Biochemist: The target is a DUF4258 domain-containing protein from Flavobacterium.

Target sequence: MITKEEAHDILKKYLGKKRRDYITISPVNEIQLKENKKILYGDYESEYLTVYIARYSALWGMEERGVVVYIAAETGDVLYSLSSHGWVEELE

Starting minibinder: GREEIMVELLREFFRKLGIPTSEELARKWVSSEPEDAAEEIGYILEAAGFSKIANDPAFRAKLEFFLKKSQEGEPVLEKTAEELIEAAEKLLSQ

A model of the two together, with the target as the first chain:
Amino acid sequence: MITKEEAHDILKKYLGKKRRDYITISPVNEIQLKENKKILYGDYESEYLTVYIARYSALWGMEERGVVVYIAAETGDVLYSLSSHGWVEELE
Amino acid sequence: GREEIMVELLREFFRKLGIPTSEELARKWVSSEPEDAAEEIGYILEAAGFSKIANDPAFRAKLEFFLKKSQEGEPVLEKTAEELIEAAEKLLSQ
């Protein structure tokens, strides 16, 4: 299982790879671990996984908006993200 | 049907908080177990700056009750959604 520090680095690397301009990324101590999370969307839909719940913020127009990102704790895979102003982004 | 009404009411709730939610995402929550959907909605509320609402046990209970698909007809769903909005507004005024 990866650490919270590794999950934070994975998110940062992922956002850089997507060339996503972010304002803030949640510090390591704010990353949550959730065991047996039922996955509601994407390739793992209806499976139960242990995930890290991490957050970043970005501009949408002139407004700062939060985004929730689920990262598989066993693999480090970025599963999907939820925007506070809308829609699920499917991630590779 | 009941599901369509729940989807519309849930999207209205989020719209009033300034959180435009897609029909597809709202439909996914409505078709999920109440506890699973409420947990995810809580994470979104926290991300949107509404931690006070997201972490309130009474609000969470009302949200799960609304999401319970075994609810009675449309008037009950509308009343429950109104109570959810009122609870959120009360928490924001504190």

Structural biologist: Every structure and outcome here is a computed prediction, not a laboratory measurement.

Biochemist: What happens when the binder's glutamate 24 goes to asparagine?

Structural biologist: It scores about level with the starting design, which remains the running best. Neither side chain, in the binder's second helix, holds a steady contact with the target, so removing the charge seems to alter little.

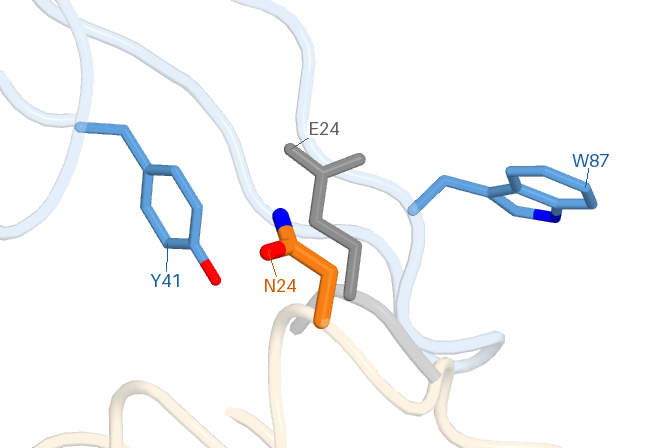
Glutamate 24 to asparagine near target Tyr41 and Trp87, with the old side chain gray, the new one orange and target residues blue. Only one of the repeated predictions is pictured each time, with dashes for its possible hydrogen bonds; a bond that most other predictions lack is treated as absent in the text.

Biochemist: And leucine 25 to methionine, next door?

Structural biologist: That scores above the start and becomes the running best. Leucine rests against target Leu82, whereas methionine reaches Gly86 and Trp87. Its longer, flexible chain may fit this strand surface more comfortably. Binder Glu40 also gains a salt bridge to target Lys37, though it loses its hydrogen bond to Tyr70.

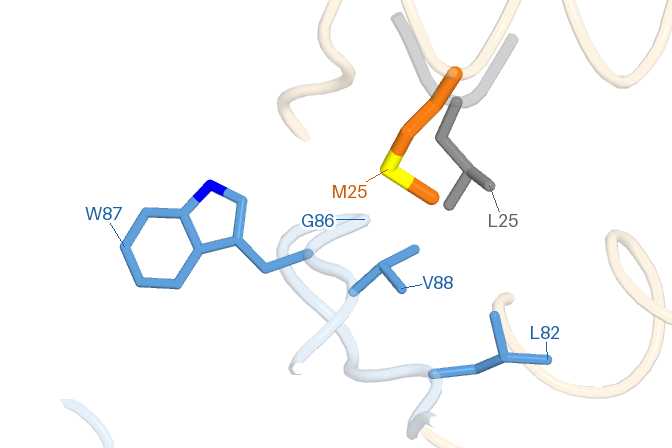
Leucine 25 to methionine, with target Leu82, Gly86, Trp87 and Val88.

Biochemist: What about glutamate 24 to arginine together with isoleucine 44 to phenylalanine?

Structural biologist: The pair is computed to be favorable, and both carry forward. Glu24 only grazed target Tyr41; arginine lies against that ring and forms a salt bridge with Glu90. In the binder's third helix, Ile44 met target Leu82 and Gly86, while phenylalanine covers Leu82, Ser83 and Ser84. Binder Pro20 also gains a backbone hydrogen bond to target Gly86. Either mutation could help, and this step cannot separate them.

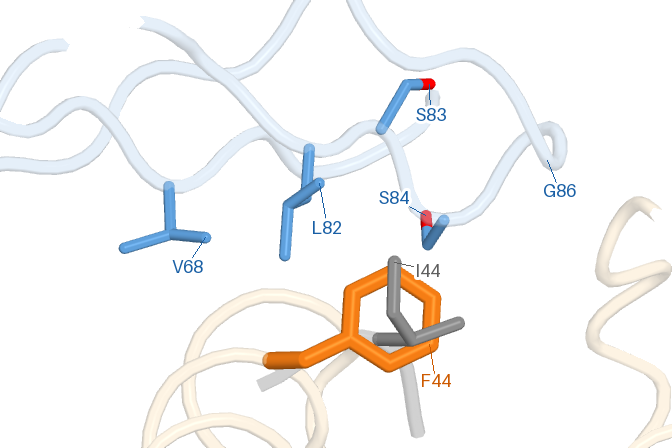
Isoleucine 44 to phenylalanine, with target Val68, Leu82, Ser83, Ser84 and Gly86.

Biochemist: How does threonine 21 to histidine fare?

Structural biologist: It scores below the running best, so threonine stays. This loop residue just brushes target Gly86, and histidine adds only a faint touch on Ser84. But its binder neighbors let go: Gly18 loses its hydrogen bond to target Arg65, Ile19 leaves Ser84, and Pro20 loses its backbone bond to Gly86. Perhaps the branched threonine helps shape the loop.

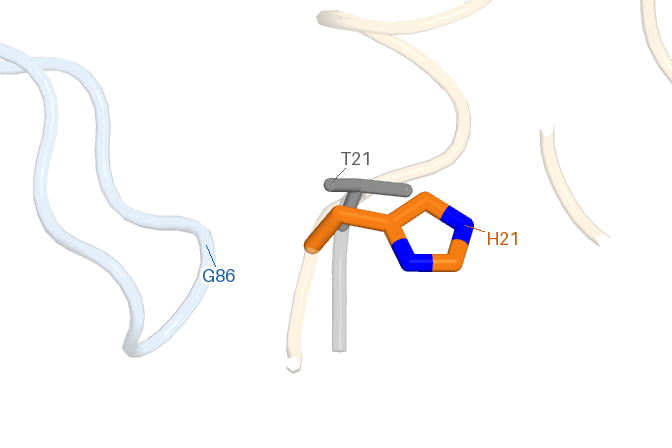
Threonine 21 to histidine, beside target Gly86.

Biochemist: Suppose the binder's serine 32 goes to arginine.

Structural biologist: That is computed to be unfavorable and is dropped. Serine, in a loop, hardly reaches target Leu40. Arginine leans on it and makes a salt bridge with Glu45, but also brings positive charge close to the target's Lys38. That repulsion may outweigh the added contacts.

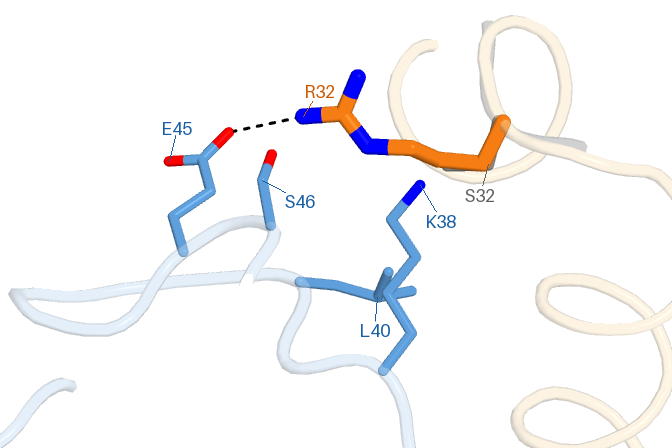
Serine 32 to arginine, with target Lys38, Leu40, Glu45 and Ser46.

Biochemist: What does lysine 28 to tyrosine do?

Structural biologist: It scores far below the running best, and lysine stays. From the second helix, Lys28 lies along target Leu40 and Tyr41, hydrogen bonds to the Leu40 backbone and pairs with Glu45. Tyrosine keeps the Leu40 contacts and reaches Trp87, but gives up Tyr41 and the salt bridge. The binder's loop also slips at positions 19 and 20. A neutral ring seems a poor substitute for a slender chain with a charged tip.

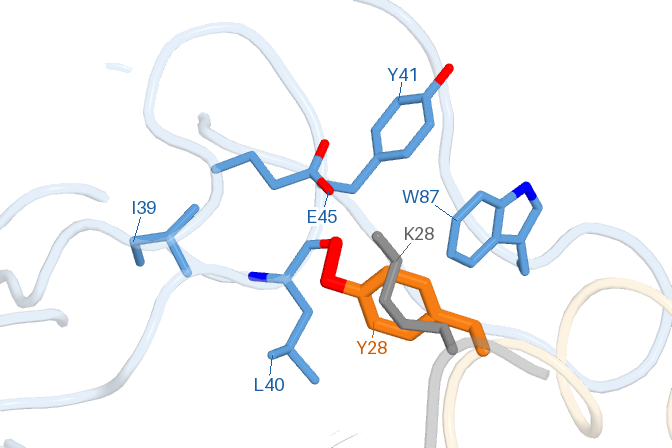
Lysine 28 to tyrosine, with target Ile39, Leu40, Tyr41, Glu45 and Trp87.

Biochemist: And phenylalanine 44 to histidine?

Structural biologist: The prediction is unfavorable, so the running best is unchanged. Phenylalanine spans target Leu82, Ser83 and Ser84, while histidine keeps only Ser84. A smaller, more polar ring is probably a weaker partner for the greasy leucine. This supports phenylalanine over histidine, though it doesn't settle the earlier comparison with isoleucine.

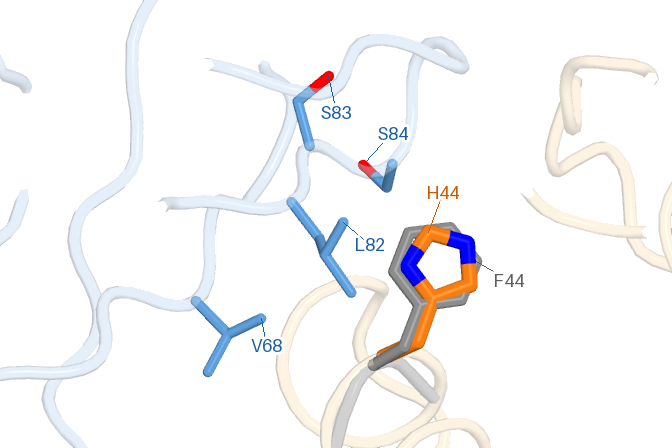
Phenylalanine 44 to histidine, with target Val68, Leu82, Ser83 and Ser84.

Biochemist: What comes of glutamate 40 to aspartate, in that same binder helix?

Structural biologist: It scores above the running best and takes its place. Both acids form a salt bridge with target Lys37, touch Leu40 and hydrogen bond to Tyr80. Aspartate gives up nonpolar contact with Tyr70, Tyr80 and Leu82, but adds a hydrogen bond to Tyr70. The shorter chain may position its carboxylate better between the tyrosine hydroxyls. Nearby, binder Asp36 gains a hydrogen bond to target Tyr48.

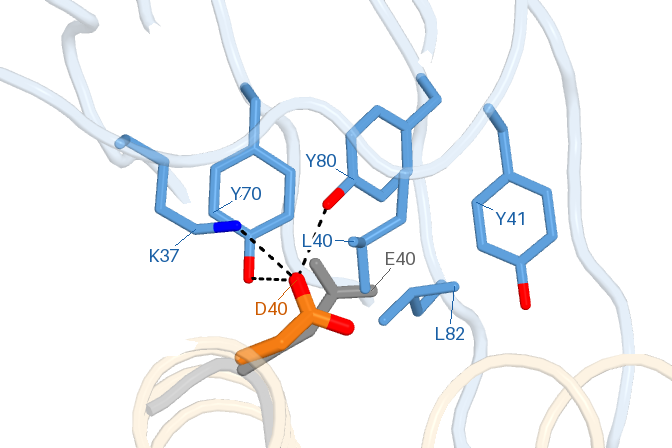
Glutamate 40 to aspartate, with target Lys37, Leu40, Tyr41, Tyr70, Tyr80 and Leu82.

Biochemist: What if methionine 25 goes back to leucine?

Structural biologist: The reversal is computed to be strongly unfavorable, so methionine remains. By now Met25 sits against target Leu82, Gly86 and Val88. Leucine meets Tyr41 instead, and binder Arg24 loses its own contact with that ring. As in the earlier comparison, the unbranched chain appears to suit this surface better, even though both residues are hydrophobic.

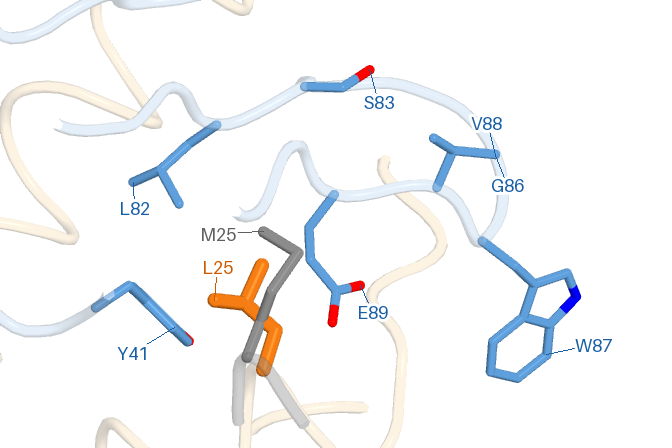
Methionine 25 to leucine, with target Tyr41, Leu82, Ser83, Gly86, Trp87, Val88 and Glu89.

Biochemist: How does threonine 21 to histidine do with Asp40 in the binder?

Structural biologist: It again scores below the running best and is set aside. Either residue only skims target Gly86. Binder Pro20 picks up target Arg65 and Ser84, but the same loop contacts vanish as before, including the backbone bond to Gly86.

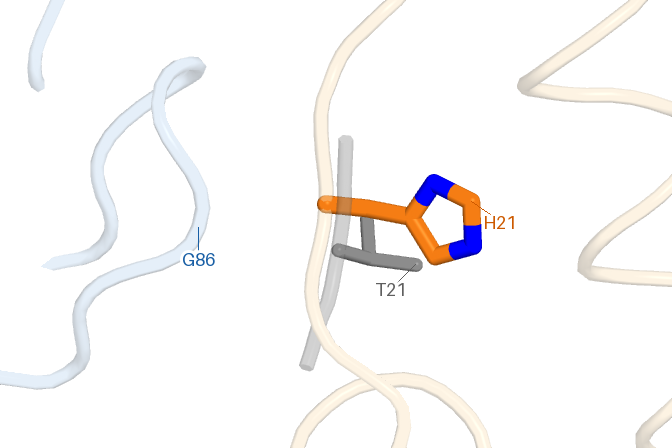
Threonine 21 to histidine, next to target Gly86.

Biochemist: And lysine 28 to asparagine?

Structural biologist: That is highly unfavorable in the prediction, and it isn't kept. Asparagine still hydrogen bonds to the target's Leu40 backbone and touches Tyr41, but it no longer nestles against Leu40 or pairs with Glu45. Binder Asp36 also loses its salt bridge to target Lys38. Tyrosine kept that backbone bond too, so the bond alone seems insufficient; the lost charge pair is common to both.

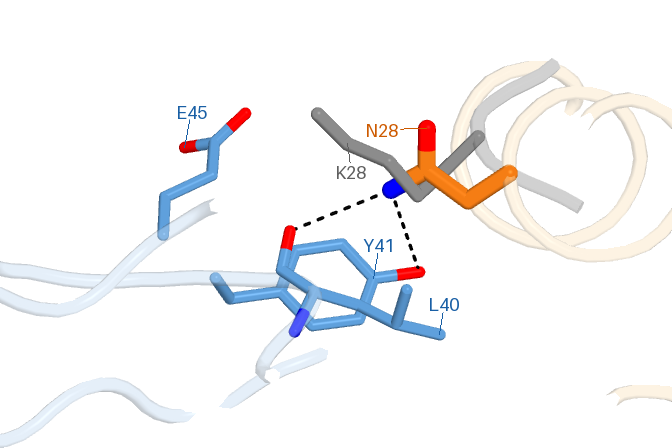
Lysine 28 to asparagine, with target Leu40, Tyr41 and Glu45.

Biochemist: What about proline 20 to tyrosine, in the binder's loop?

Structural biologist: This mutation scores above the running best and is carried forward. Proline touched target His85 and made a backbone hydrogen bond with Gly86. Tyrosine retains both, lies against Arg65 and adds a backbone bond with Ser84. Unlike proline, it has an amide hydrogen to donate, and aromatic rings sit well against arginine, so backbone and side chain may both contribute.

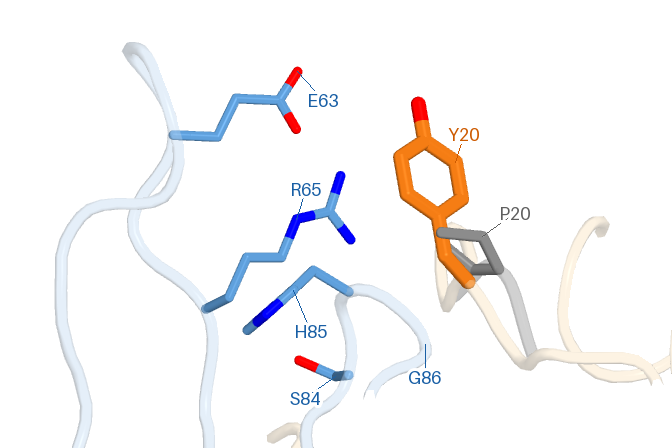
Proline 20 to tyrosine, with target Glu63, Arg65, Ser84, His85 and Gly86.

Biochemist: Now take tyrosine 20 to glutamate along with threonine 21 to histidine.

Structural biologist: Together they score well below the running best, a large drop, and neither is retained. Glu20 holds on to target His85 and the Ser84 backbone bond, but loses Arg65 and the Gly86 bond. Despite its charge, it forms no salt bridge with that arginine. His21, like threonine, scarcely meets Gly86. Histidine has been unfavorable by itself, so the drop can't be assigned to glutamate alone.

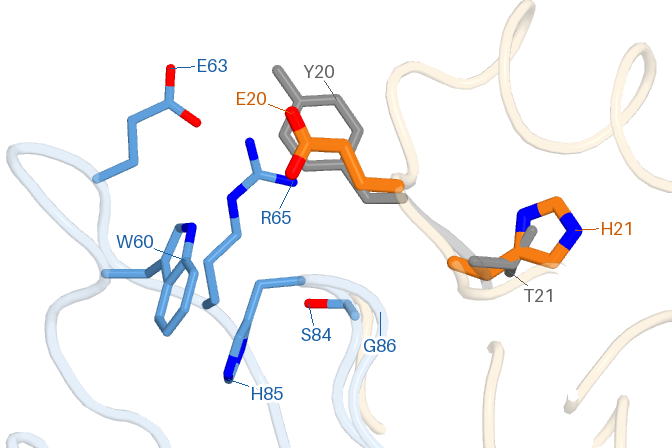
Tyrosine 20 to glutamate and threonine 21 to histidine, with target Trp60, Glu63, Arg65, Ser84, His85 and Gly86.

Biochemist: And threonine 21 to histidine alone, leaving the binder's Tyr20 in place?

Structural biologist: It is computed to be unfavorable, though less so than the pair, and threonine stays. Its own glancing contact with target Gly86 is unchanged, yet binder Ile19 leaves target Ser84 and Tyr20 loses its bond to Gly86. The recurring pattern suggests an indirect effect on how the loop sits.

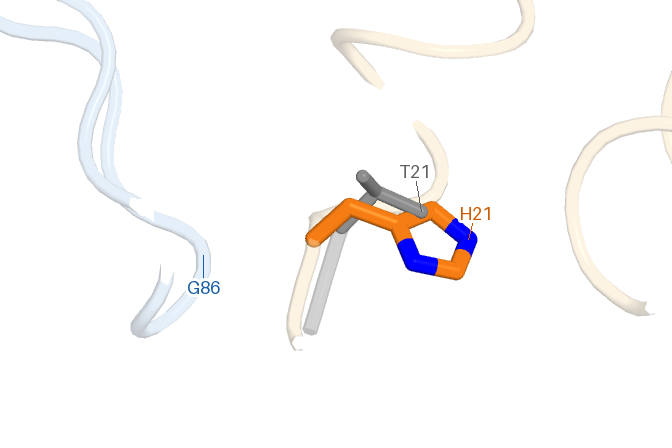
Threonine 21 to histidine, shown with target Gly86.

Biochemist: Where does serine 32 to glutamate land?

Structural biologist: It scores about even with the running best, which keeps its serine. Glutamate turns a slight touch on target Leu40 into firmer contact and forms a salt bridge with Lys38, while binder Asp40 loses some contact with target Tyr70. Avoiding arginine's penalty fits the idea of repulsion from Lys38, but the contacts don't clearly explain why the new bridge brings no gain.

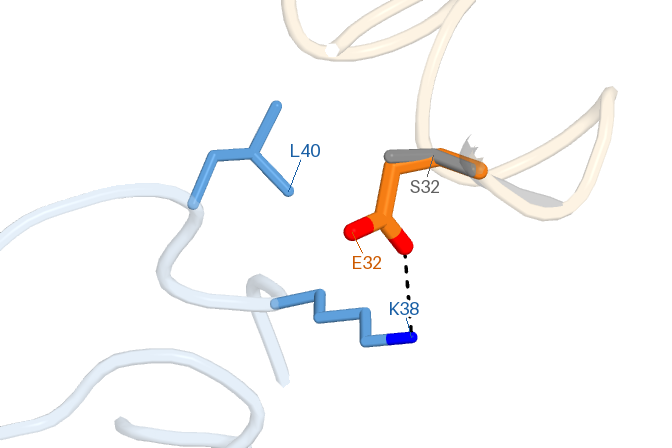
Serine 32 to glutamate, with target Lys38 and Leu40.

Biochemist: What about lysine 28 to glycine with leucine 77 to alanine?

Structural biologist: That combination scores far below the running best and is discarded. Glycine has only marginal contact with target Leu40 and Tyr41, and the Glu45 salt bridge is gone. Position 77, in the binder's sixth helix, has no steady target contact either way. Losing lysine is the likelier cause, given its other replacements, but alanine could also affect the binder's fold.

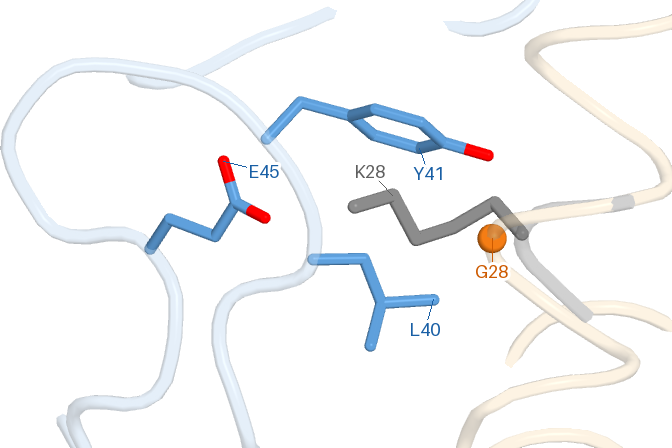
Lysine 28 to glycine, with target Leu40, Tyr41 and Glu45.

Biochemist: Which design comes out best overall?

Structural biologist: The one combining proline 20 to tyrosine, glutamate 24 to arginine, leucine 25 to methionine, glutamate 40 to aspartate and isoleucine 44 to phenylalanine. It scores far above the start, with a confidently predicted interface.

Final sequence: GREEIMVELLREFFRKLGIYTSERMARKWVSSEPEDAAEDIGYFLEAAGFSKIANDPAFRAKLEFFLKKSQEGEPVLEKTAEELIEAAEKLLSQ

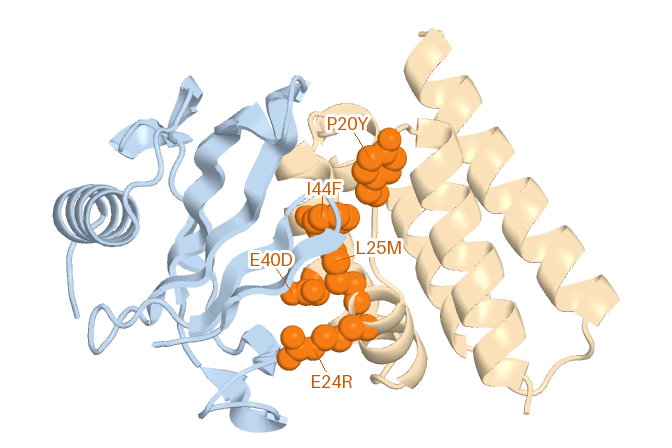
The whole final complex, with the target pale blue, the binder pale orange and side chains that differ from the start as orange spheres.

Biochemist: So what does this target want from a binder?

Structural biologist: The predictions favor hydrophobic cover around the target's Leu82, from a flexible methionine at binder position 25 and a nonpolar ring at 44. They favor lysine at 28, lying across target Leu40 and Tyr41 to reach Glu45, and a short acid at 40, meeting target Lys37, Tyr70 and Tyr80. In the binder's loop, they prefer tyrosine at 20, against target Arg65 and His85, with backbone bonds to Ser84 and Gly86. Arginine at 24 complements target Glu90, although its contribution is never isolated.

On the binder, the predictions argue against replacing Lys28 with a neutral residue, and against leucine at 25, histidine at 44 or a positive charge at 32 beside target Lys38. They also disfavor histidine at 21, where a residue that hardly meets the target appears to keep its neighbors in place.